Mutating a minibinder against a Saprospira CBS domain protein

The target was a CBS domain-containing protein from Saprospira.

Target sequence: MSNLSDFMNRPVSDIMTTKIKALIPTDSLEKVKELFENSNIHHIPVVRYKELVGIISHSDFEKAIHGARLHGEAQAEADNKALLAKYTVADLMTTKVVHIAPDAKIGVAAELLLINYFHALPIVSEEGDLVGIVSSHDVLKAVYKKAYPSEDI

Starting minibinder: MTQKEILKKLLRASKDNDPEAFKELLKELPEFVKDPEVKKQISEYLEKGSDHRPPHFLLKVLLKIVEDNQ

Computed backbone of the complex, before any changes:
Amino acid sequence: MSNLSDFMNRPVSDIMTTKIKALIPTDSLEKVKELFENSNIHHIPVVRYKELVGIISHSDFEKAIHGARLHGEAQAEADNKALLAKYTVADLMTTKVVHIAPDAKIGVAAELLLINYFHALPIVSEEGDLVGIVSSHDVLKAVYKKAYPSEDI
Amino acid sequence: MTQKEILKKLLRASKDNDPEAFKELLKELPEFVKDPEVKKQISEYLEKGSDHRPPHFLLKVLLKIVEDNQ
């Protein structure tokens, strides 16, 4: 019968998402808002061409917007529109991004997601190119399918 | 409701970021859990919440449940 240990030793590329919604450093925060509103994601990678150069979390984005609201609600709404138009992804992104290689083990990805409370983990090639993302949900789905292979998720 | 059906619904609720649906479904999971420490973690989540969002908490619990069933 299938062994969870054997599954956890498989490469993370077996379960990663390869159709990646990404930003570039010069994108406006308006685009950031649009991407978060149109998808149920918590982190968006930032790329320069193919190279991973940063990440924006939904919580950091919300904190930036929340800070503007503390100056008053009517003024905060006007400030939010100006802030979203004025500032770029580069102004908000985190540049020291934890990532792993596509041949890294699924178990390593799971450990990093659990220990560091990451919602998503970028998968980066030896050349520095973003080639995938793995989320806690991707690992969950893969483990569930391993345990219940006849089930349709 | 079976263990696998509860886990499937929990997985969907965690993806949808629906913490209320996740908590309601999670109340049914302890009947299928053998490890007292995992039962305790579930009870604490239901009473006090967690720093973990639903997908992270579910991942921790699911890994243990699958190991126990092997």
């Amino acid at each position: 019968m299938s062994n969870l240990s054997d599954f956890m030793n498989r490469p993370v590329s077996d379960i990663m998402t390869t159709k990646i919604k990404a930003l570039i450093p010069t994108d406006s925060l308006e685009k950031v808002k649009e991407l978060f509103e149109n998808s149920n994601i918590h982190h968006i990678p930032v790329v320069r061409y193919k190279e991973l150069v940063g990440i924006i979390s939904h919580s950091d984005f919300e904190k930036a917007i929340h800070g503007a609201r503390l100056h008053g609600e009517a003024q905060a709404e006007a400030d939010n529109k100006a802030l979203l138009a004025k500032y770029t992804v580069a102004d908000l992104m985190t540049t020291k991004v934890v990532h792993i290689a596509p041949d890294a083990k699924i178990g390593v990805a799971a450990e990093l997601l659990l220990i560091n409370y990451f919602h998503a983990l970028p998968i980066v090639s030896e050349e520095g190119d973003l080639v995938g993302i793995v989320s806690s949900h991707d690992v969950l789905k893969a483990v569930y399918k391993k345990a219940y292979p006849s089930e349709d998720i | 409701m079976t263990q696998k059906e509860i886990l499937k619904k929990l997985l969907r609720a965690s993806k949808d970021n629906d913490p209320e649906a996740f908590k309601e479904l999670l109340k049914e999971l302890p009947e299928f859990v053998k490890d007292p420490e995992v039962k305790k973690q579930i009870s604490e989540y239901l009473e006090k919440g967690s720093d973990h969002r639903p997908p992270h908490f579910l991942l921790k619990v699911l890994l243990k449940i699958v190991e126990d069933n092997q």

All structures and binding outcomes here are computed predictions, with no experimental measurements behind them.

1. Engineered into the starting design, the first parent, Gln70Glu loosened predicted binding. The binder's terminal glutamine had brushed target Ser2, Asn3 and Leu4, whereas glutamate grazed only Ser2. Binder Leu11 also lost its packing against target His137. These small changes offered no clear explanation.

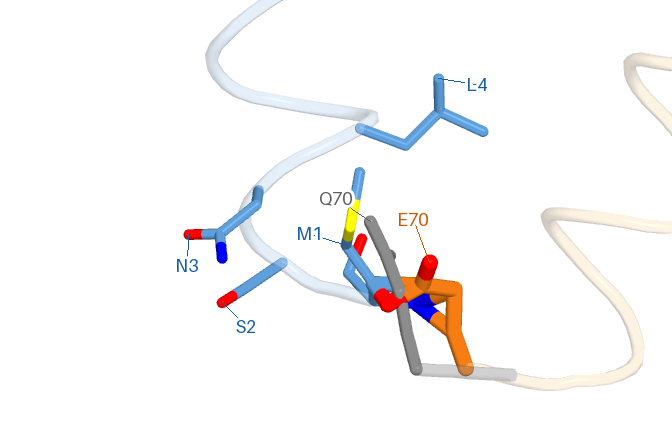
Gln70Glu near target Ser2, Asn3 and Leu4, with the old side chain gray, the new one orange and target residues blue. Here and below, any dashes link polar atoms that lie close in one sampled model; the discussion ignores those that don't recur across predictions.

2. Arg12Lys/Arg53Tyr/Leu58Phe/Leu63Ile destabilized the modelled complex. In the binder's loop, Tyr53 gave up arginine's hydrogen bond and packing with target His119. On helix 4, Phe58 hardly reached target Leu140, and Ile63 kept target Met8 but lost Val143. Position 12 made no lasting contact either way. Any of these losses could have mattered.

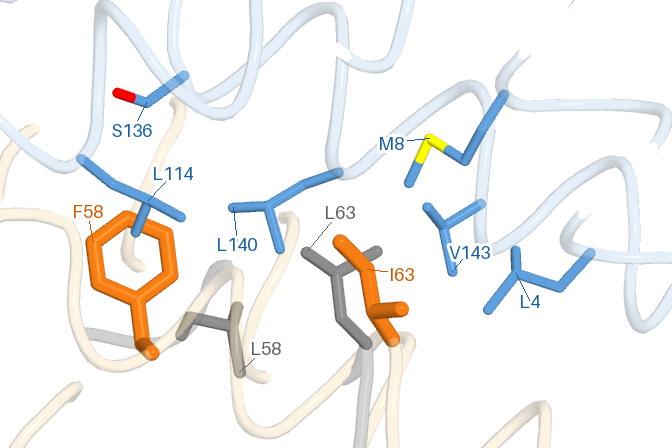
Leu63Ile and Leu58Phe with target Met8, Leu140 and Val143.

3. Computed binding for Arg12Asn/His56Arg was weaker. His56, on helix 4, had hydrogen-bonded to target Ser136 and the backbone of Leu113 and Phe118. Arginine bonded instead to target His119 and the Tyr117 backbone. With position 12 still out of contact, the likelier cause was a long side chain replacing a compact, well-placed ring.

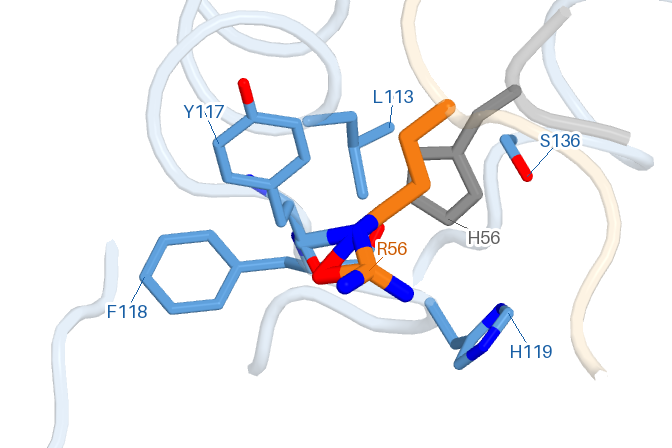
His56Arg among target Leu113, Tyr117, Phe118, His119 and Ser136.

4. Relative to the parent, Lys15His/Glu67Lys made the predicted interaction stronger, and this mutant became the parent. Like lysine, His15 on helix 1 lay against target His137 and bonded through its backbone to target Asn40. Position 67 still only skimmed target Leu4, while binder Leu11 traded target His137 for Ile153. The contacts left the gain unexplained.

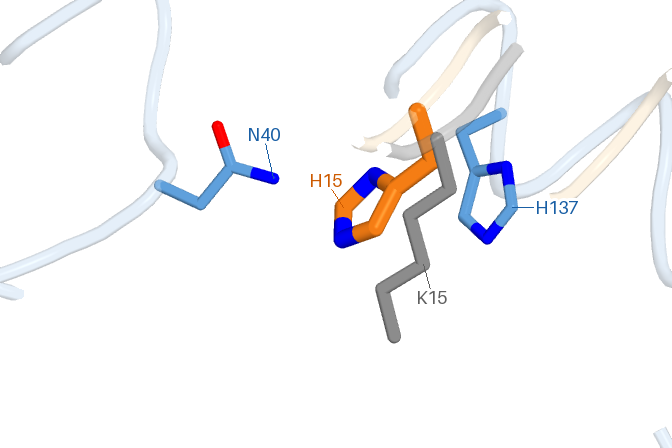
Lys15His beside target Asn40 and His137.

5. Set against the parent, Gln3Tyr/Arg53Asn/Lys60Glu/Val66Leu was about equal in predicted binding and was not kept. Asn53 preserved the hydrogen bond and packing with target His119, suggesting that a smaller polar residue could serve there. Tyr3 lost the hydrogen bond to target Tyr148, Leu66 lost close packing on target Leu4 and Ala147, and position 60 remained peripheral.

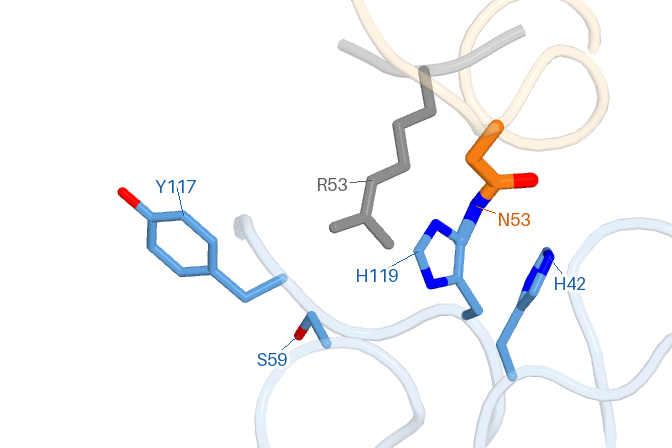
Arg53Asn near target Tyr117 and His119.

6. Introducing Lys4Pro tightened predicted binding, giving a new parent. Proline gave up a salt bridge to target Glu151 but kept the backbone hydrogen bond to target Tyr144 and the packing on Tyr148 and Glu151. Binder Asn69 gained a hydrogen bond to target Tyr148. Proline often suits a helix's first turn, so it may have steadied helix 1.

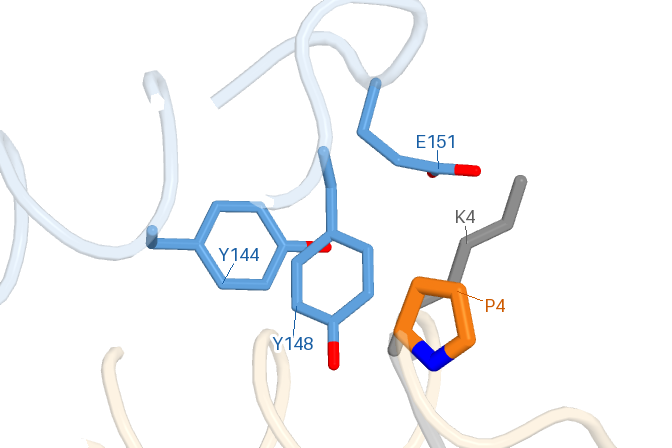
Lys4Pro with target Tyr144, Tyr148 and Glu151.

7. Arg53Gln left the complex's predicted stability about unchanged, and the parent stayed. Glutamine rested against target His119 as arginine had, again suggesting that this loop position did not need a positive charge.

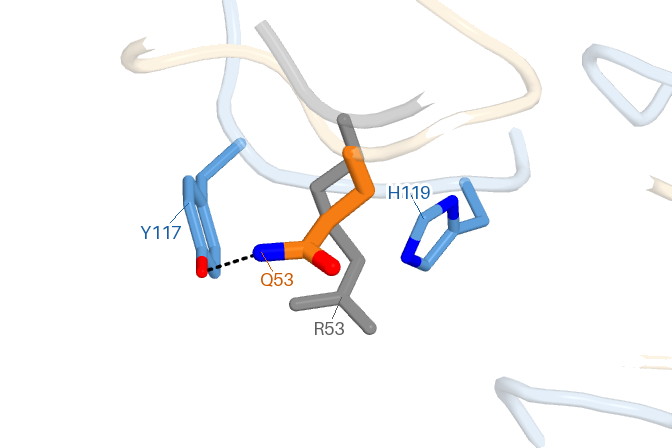
Arg53Gln beside target Tyr117 and His119.

8. For Arg53His/Leu59Arg, computed binding was far weaker. The mutant could not be placed reliably on the target. Leu59, on helix 4, had nestled against target Leu114, Val139 and Leu140, a greasy patch probably hostile to charge, though this pair alone could not separate the two mutations.

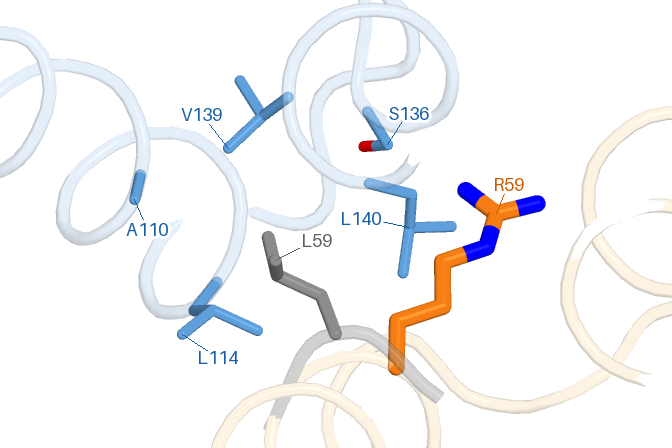
Leu59Arg overlaid on the parent's pose, near target Leu114, Val139 and Leu140.

9. Compared with the parent, Gln3Lys/Lys8Asn/His15Thr/Leu58Asn made the predicted interaction much weaker. No trustworthy arrangement emerged. In the parent, Gln3 had bonded to target Tyr148, Lys8 had formed a salt bridge with target Glu151, and His15 and Leu58 had covered target His137 and Leu140, respectively. Disturbing polar and hydrophobic contacts together may have been too much.

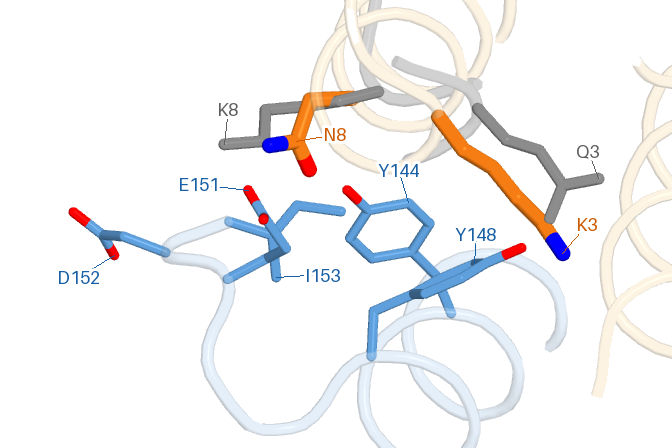
Lys8Asn and Gln3Lys overlaid on the parent's pose, near target Tyr144, Tyr148 and Glu151.

10. The Pro4Ser/Leu7Tyr mutant proved inferior to the parent in predicted binding. Ser4 bonded to target Glu151 but lost the backbone bond to Tyr144. Leu7 had packed on target Tyr144 and Tyr148, whereas tyrosine reached Val143, Tyr144 and the Leu140 backbone. The binder shifted, perhaps to accommodate the larger ring, and its Lys8 salt bridge broke.

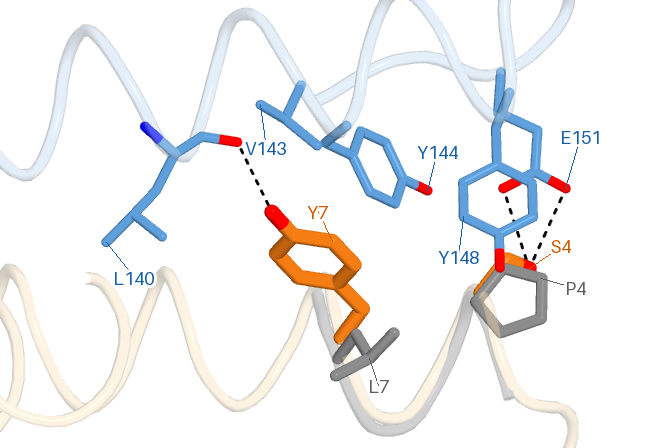
Pro4Ser and Leu7Tyr with target Leu140, Val143, Tyr144, Tyr148 and Glu151.

11. Built into the parent, Leu58Ala loosened predicted binding. Alanine still touched target Leu140 from helix 4, but its lone methyl group presumably buried less hydrophobic surface than leucine had.

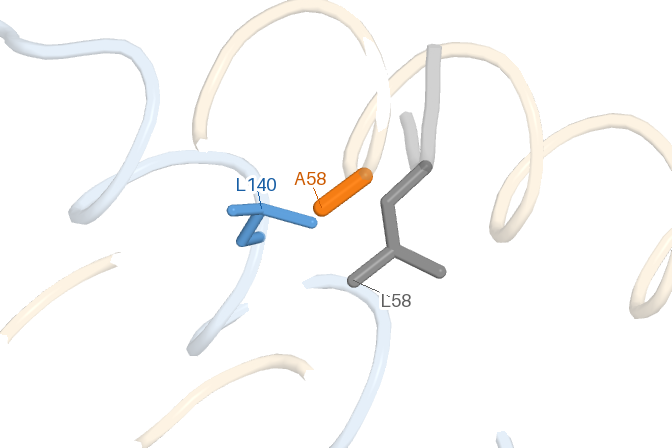
Leu58Ala beside target Leu140.

12. Leu11Val/Leu59Phe/Lys60Val/Gln70Asn greatly destabilized the modelled complex, leaving its geometry uncertain. Leu11 had packed on target Leu140, Tyr144 and Ile153, and Leu59 on the neighbouring hydrophobic patch. Shortening one leucine while enlarging the other plausibly spoiled the fit, although the more peripheral mutations at 60 and 70 may have contributed.

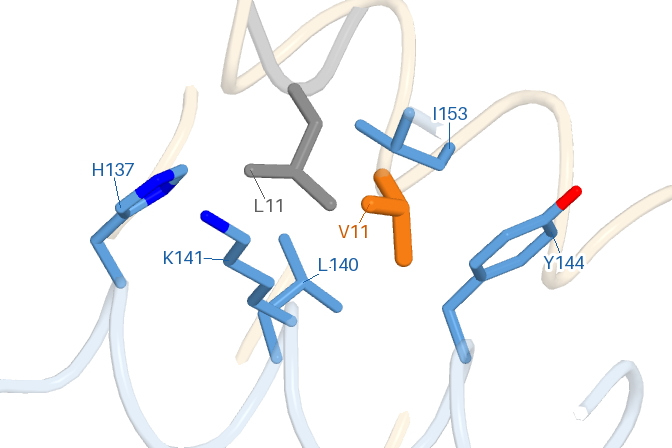
Leu11Val among target Leu140, Tyr144 and Ile153.

13. Weaker binding was computed for Gln3Leu/His15Thr. Leucine could not reproduce glutamine's hydrogen bond to target Tyr148, and binder Asn69 lost its bond to the same tyrosine. Thr15 replaced ring packing on target His137 with a hydrogen bond. Either helix 1 mutation could have been responsible.

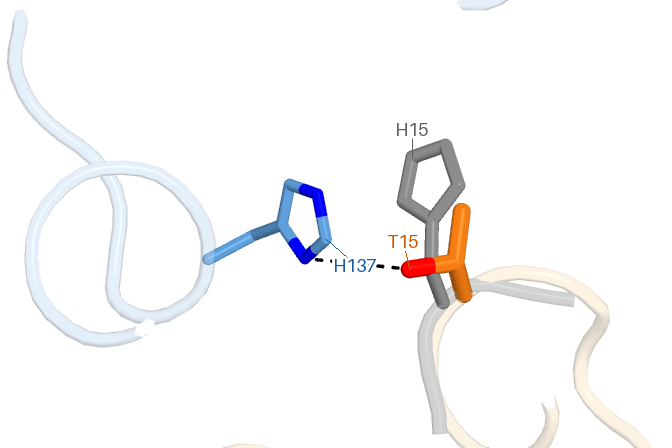
His15Thr beside target His137.

14. Relative to the parent, Leu59Arg alone made the predicted interaction far weaker, with no dependable binding mode. This mutation was therefore enough to reproduce the collapse of mutant 8. The likely reason was the cost of burying a charge against target Leu114, Val139 and Leu140, whose side chains offer it no partner.

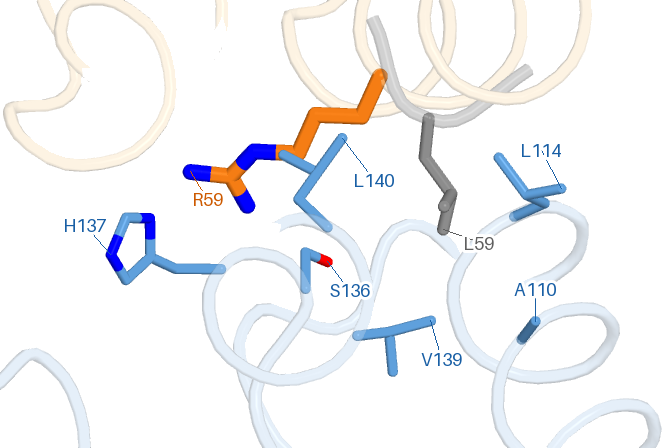
Leu59Arg superimposed on the parent's pose, with target Leu114, Val139 and Leu140.

15. Set against the parent, Pro4Lys/Val66Leu showed inferior predicted binding. Lys4 recovered its salt bridge to target Glu151, but binder Leu7 and Asn69 lost their hold on target Tyr148. Leu66 kept target Ala147 and lost Leu4. The result fitted the earlier preference for proline, although Leu66 may have shared the blame.

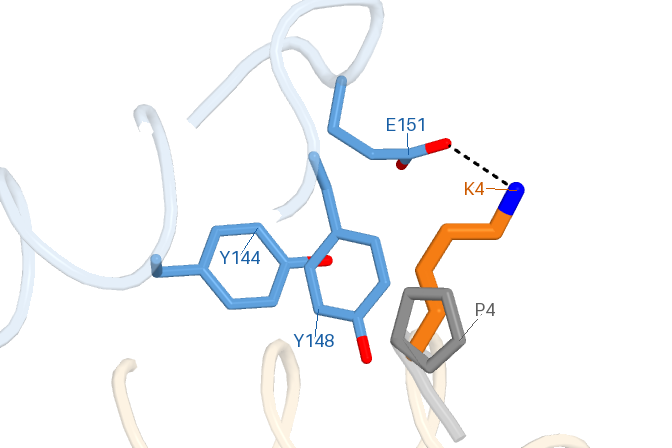
Pro4Lys with target Tyr144, Tyr148 and Glu151.

16. Engineered into the parent, His56Gln/Leu58Phe/Leu59Glu/Leu62Ile sharply loosened predicted binding, and no credible placement was found. These helix 4 mutations replaced the hydrogen-bonding histidine and the leucines around target Leu140. A charge at position 59 was again a suspect, though it was not isolated here.

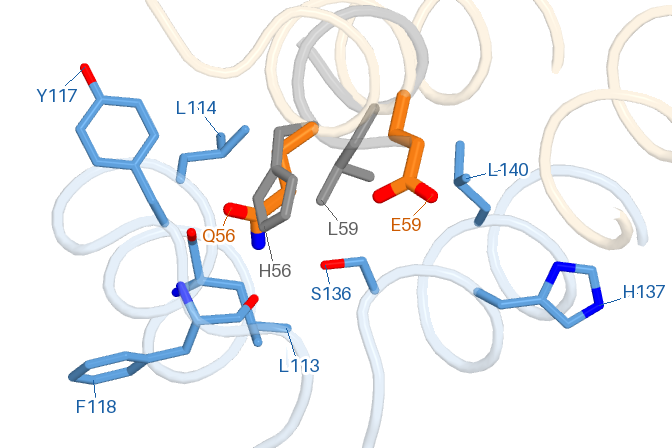
Leu59Glu and His56Gln overlaid on the parent's pose, near target Leu113, Leu114, Phe118 and Leu140.

17. Pro4Asn/His52Ile strongly destabilized the predicted complex. Asn4 hydrogen-bonded to target Tyr144 and Glu151, and Ile52 in the loop lay against target Tyr117 as histidine had. Binder Asn69 lost its bond to target Tyr148, but the contacts did not account for so large a drop.

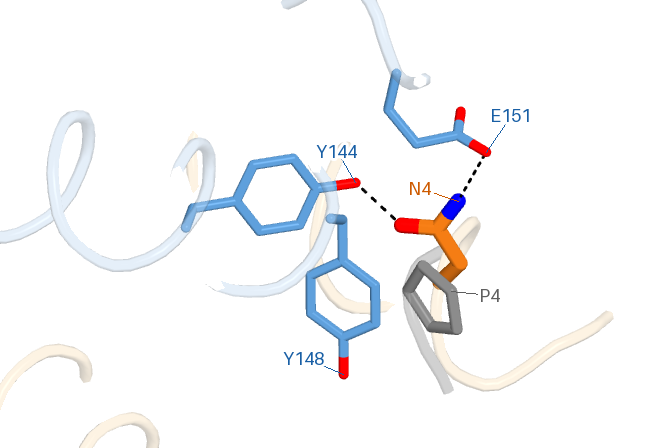
Pro4Asn with target Tyr144, Tyr148 and Glu151.

18. Computed binding for Lys8Leu/Gln70Tyr was weaker. Leu8 packed on target Tyr144 and Ile153 but forfeited lysine's salt bridge to Glu151 and hydrogen bond to the Asp152 backbone. Tyr70 lost glutamine's contact with target Ser2. The target's acidic tail may favor lysine, though neither mutation was tested alone.

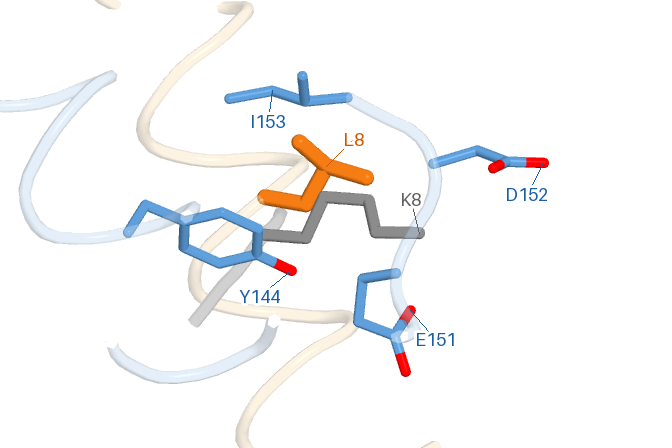
Lys8Leu near target Tyr144, Glu151, Asp152 and Ile153.

19. Compared with the parent, Glu44Asp/Pro55Glu/Lys60Arg/Gln70Glu made the predicted interaction stronger and was kept. On helix 4, glancing contacts became firmer: Glu55 hydrogen-bonded to target Ser136 and packed on Leu140, while Arg60 lay against target Leu114. Glu70 moved from target Ser2 to Asn3 and Leu4, bonding to the latter's backbone. Position 44 stayed out of contact. No single mutation could be credited, especially as Gln70Glu alone had hurt the starting design.

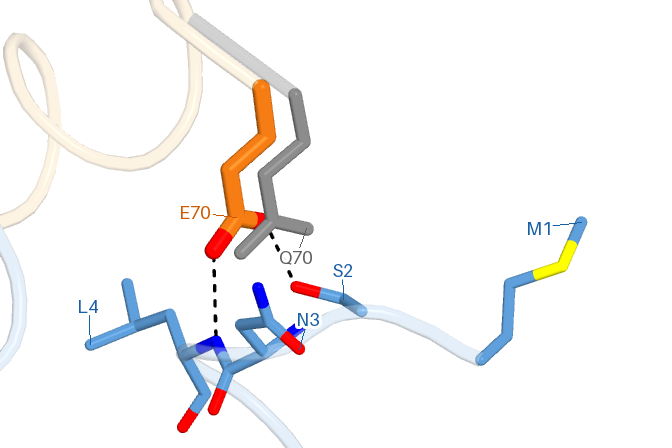
Gln70Glu near target Ser2, Asn3 and Leu4.

Mutant 19 was the best design overall, with far better predicted binding than the start and a confidently modelled interface. It carried Lys4Pro/Lys15His/Glu44Asp/Pro55Glu/Lys60Arg/Glu67Lys/Gln70Glu.

Final sequence: MTQPEILKKLLRASHDNDPEAFKELLKELPEFVKDPEVKKQISDYLEKGSDHRPEHFLLRVLLKIVKDNE

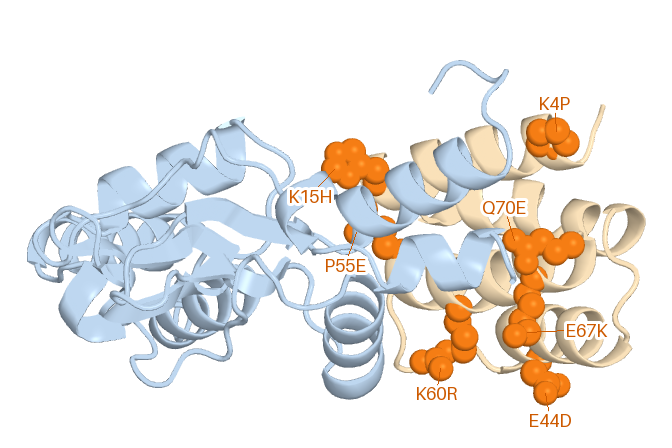
The final complex, with the target pale blue, the binder pale orange and mutated side chains as orange spheres.

For this target, the predictions favored an aliphatic binder face, with leucines at 7, 11, 58, 59, 62 and 63 and valine at 66, covering the target helix around Leu140, Val143 and Tyr144 and nearby Leu4, Met8 and Leu114. The clearest evidence was for binder Leu59 and Leu58, and for proline at position 4, since single mutations tested each.

Around that face, the favored designs kept binder Gln3 bonded to target Tyr148, Lys8 paired with target Glu151, and His56 bonded to the target backbone. Binder position 53 accepted arginine, glutamine or asparagine against target His119. His15 with Lys67, and Glu55 with Asp44, Arg60 and Glu70, were supported only as groups.

The predictions argued most strongly against charge at binder position 59, and also against trimming Leu58 to alanine or giving up Pro4. Aromatic replacements for the leucines appeared only in poorer mutants, though always alongside other mutations.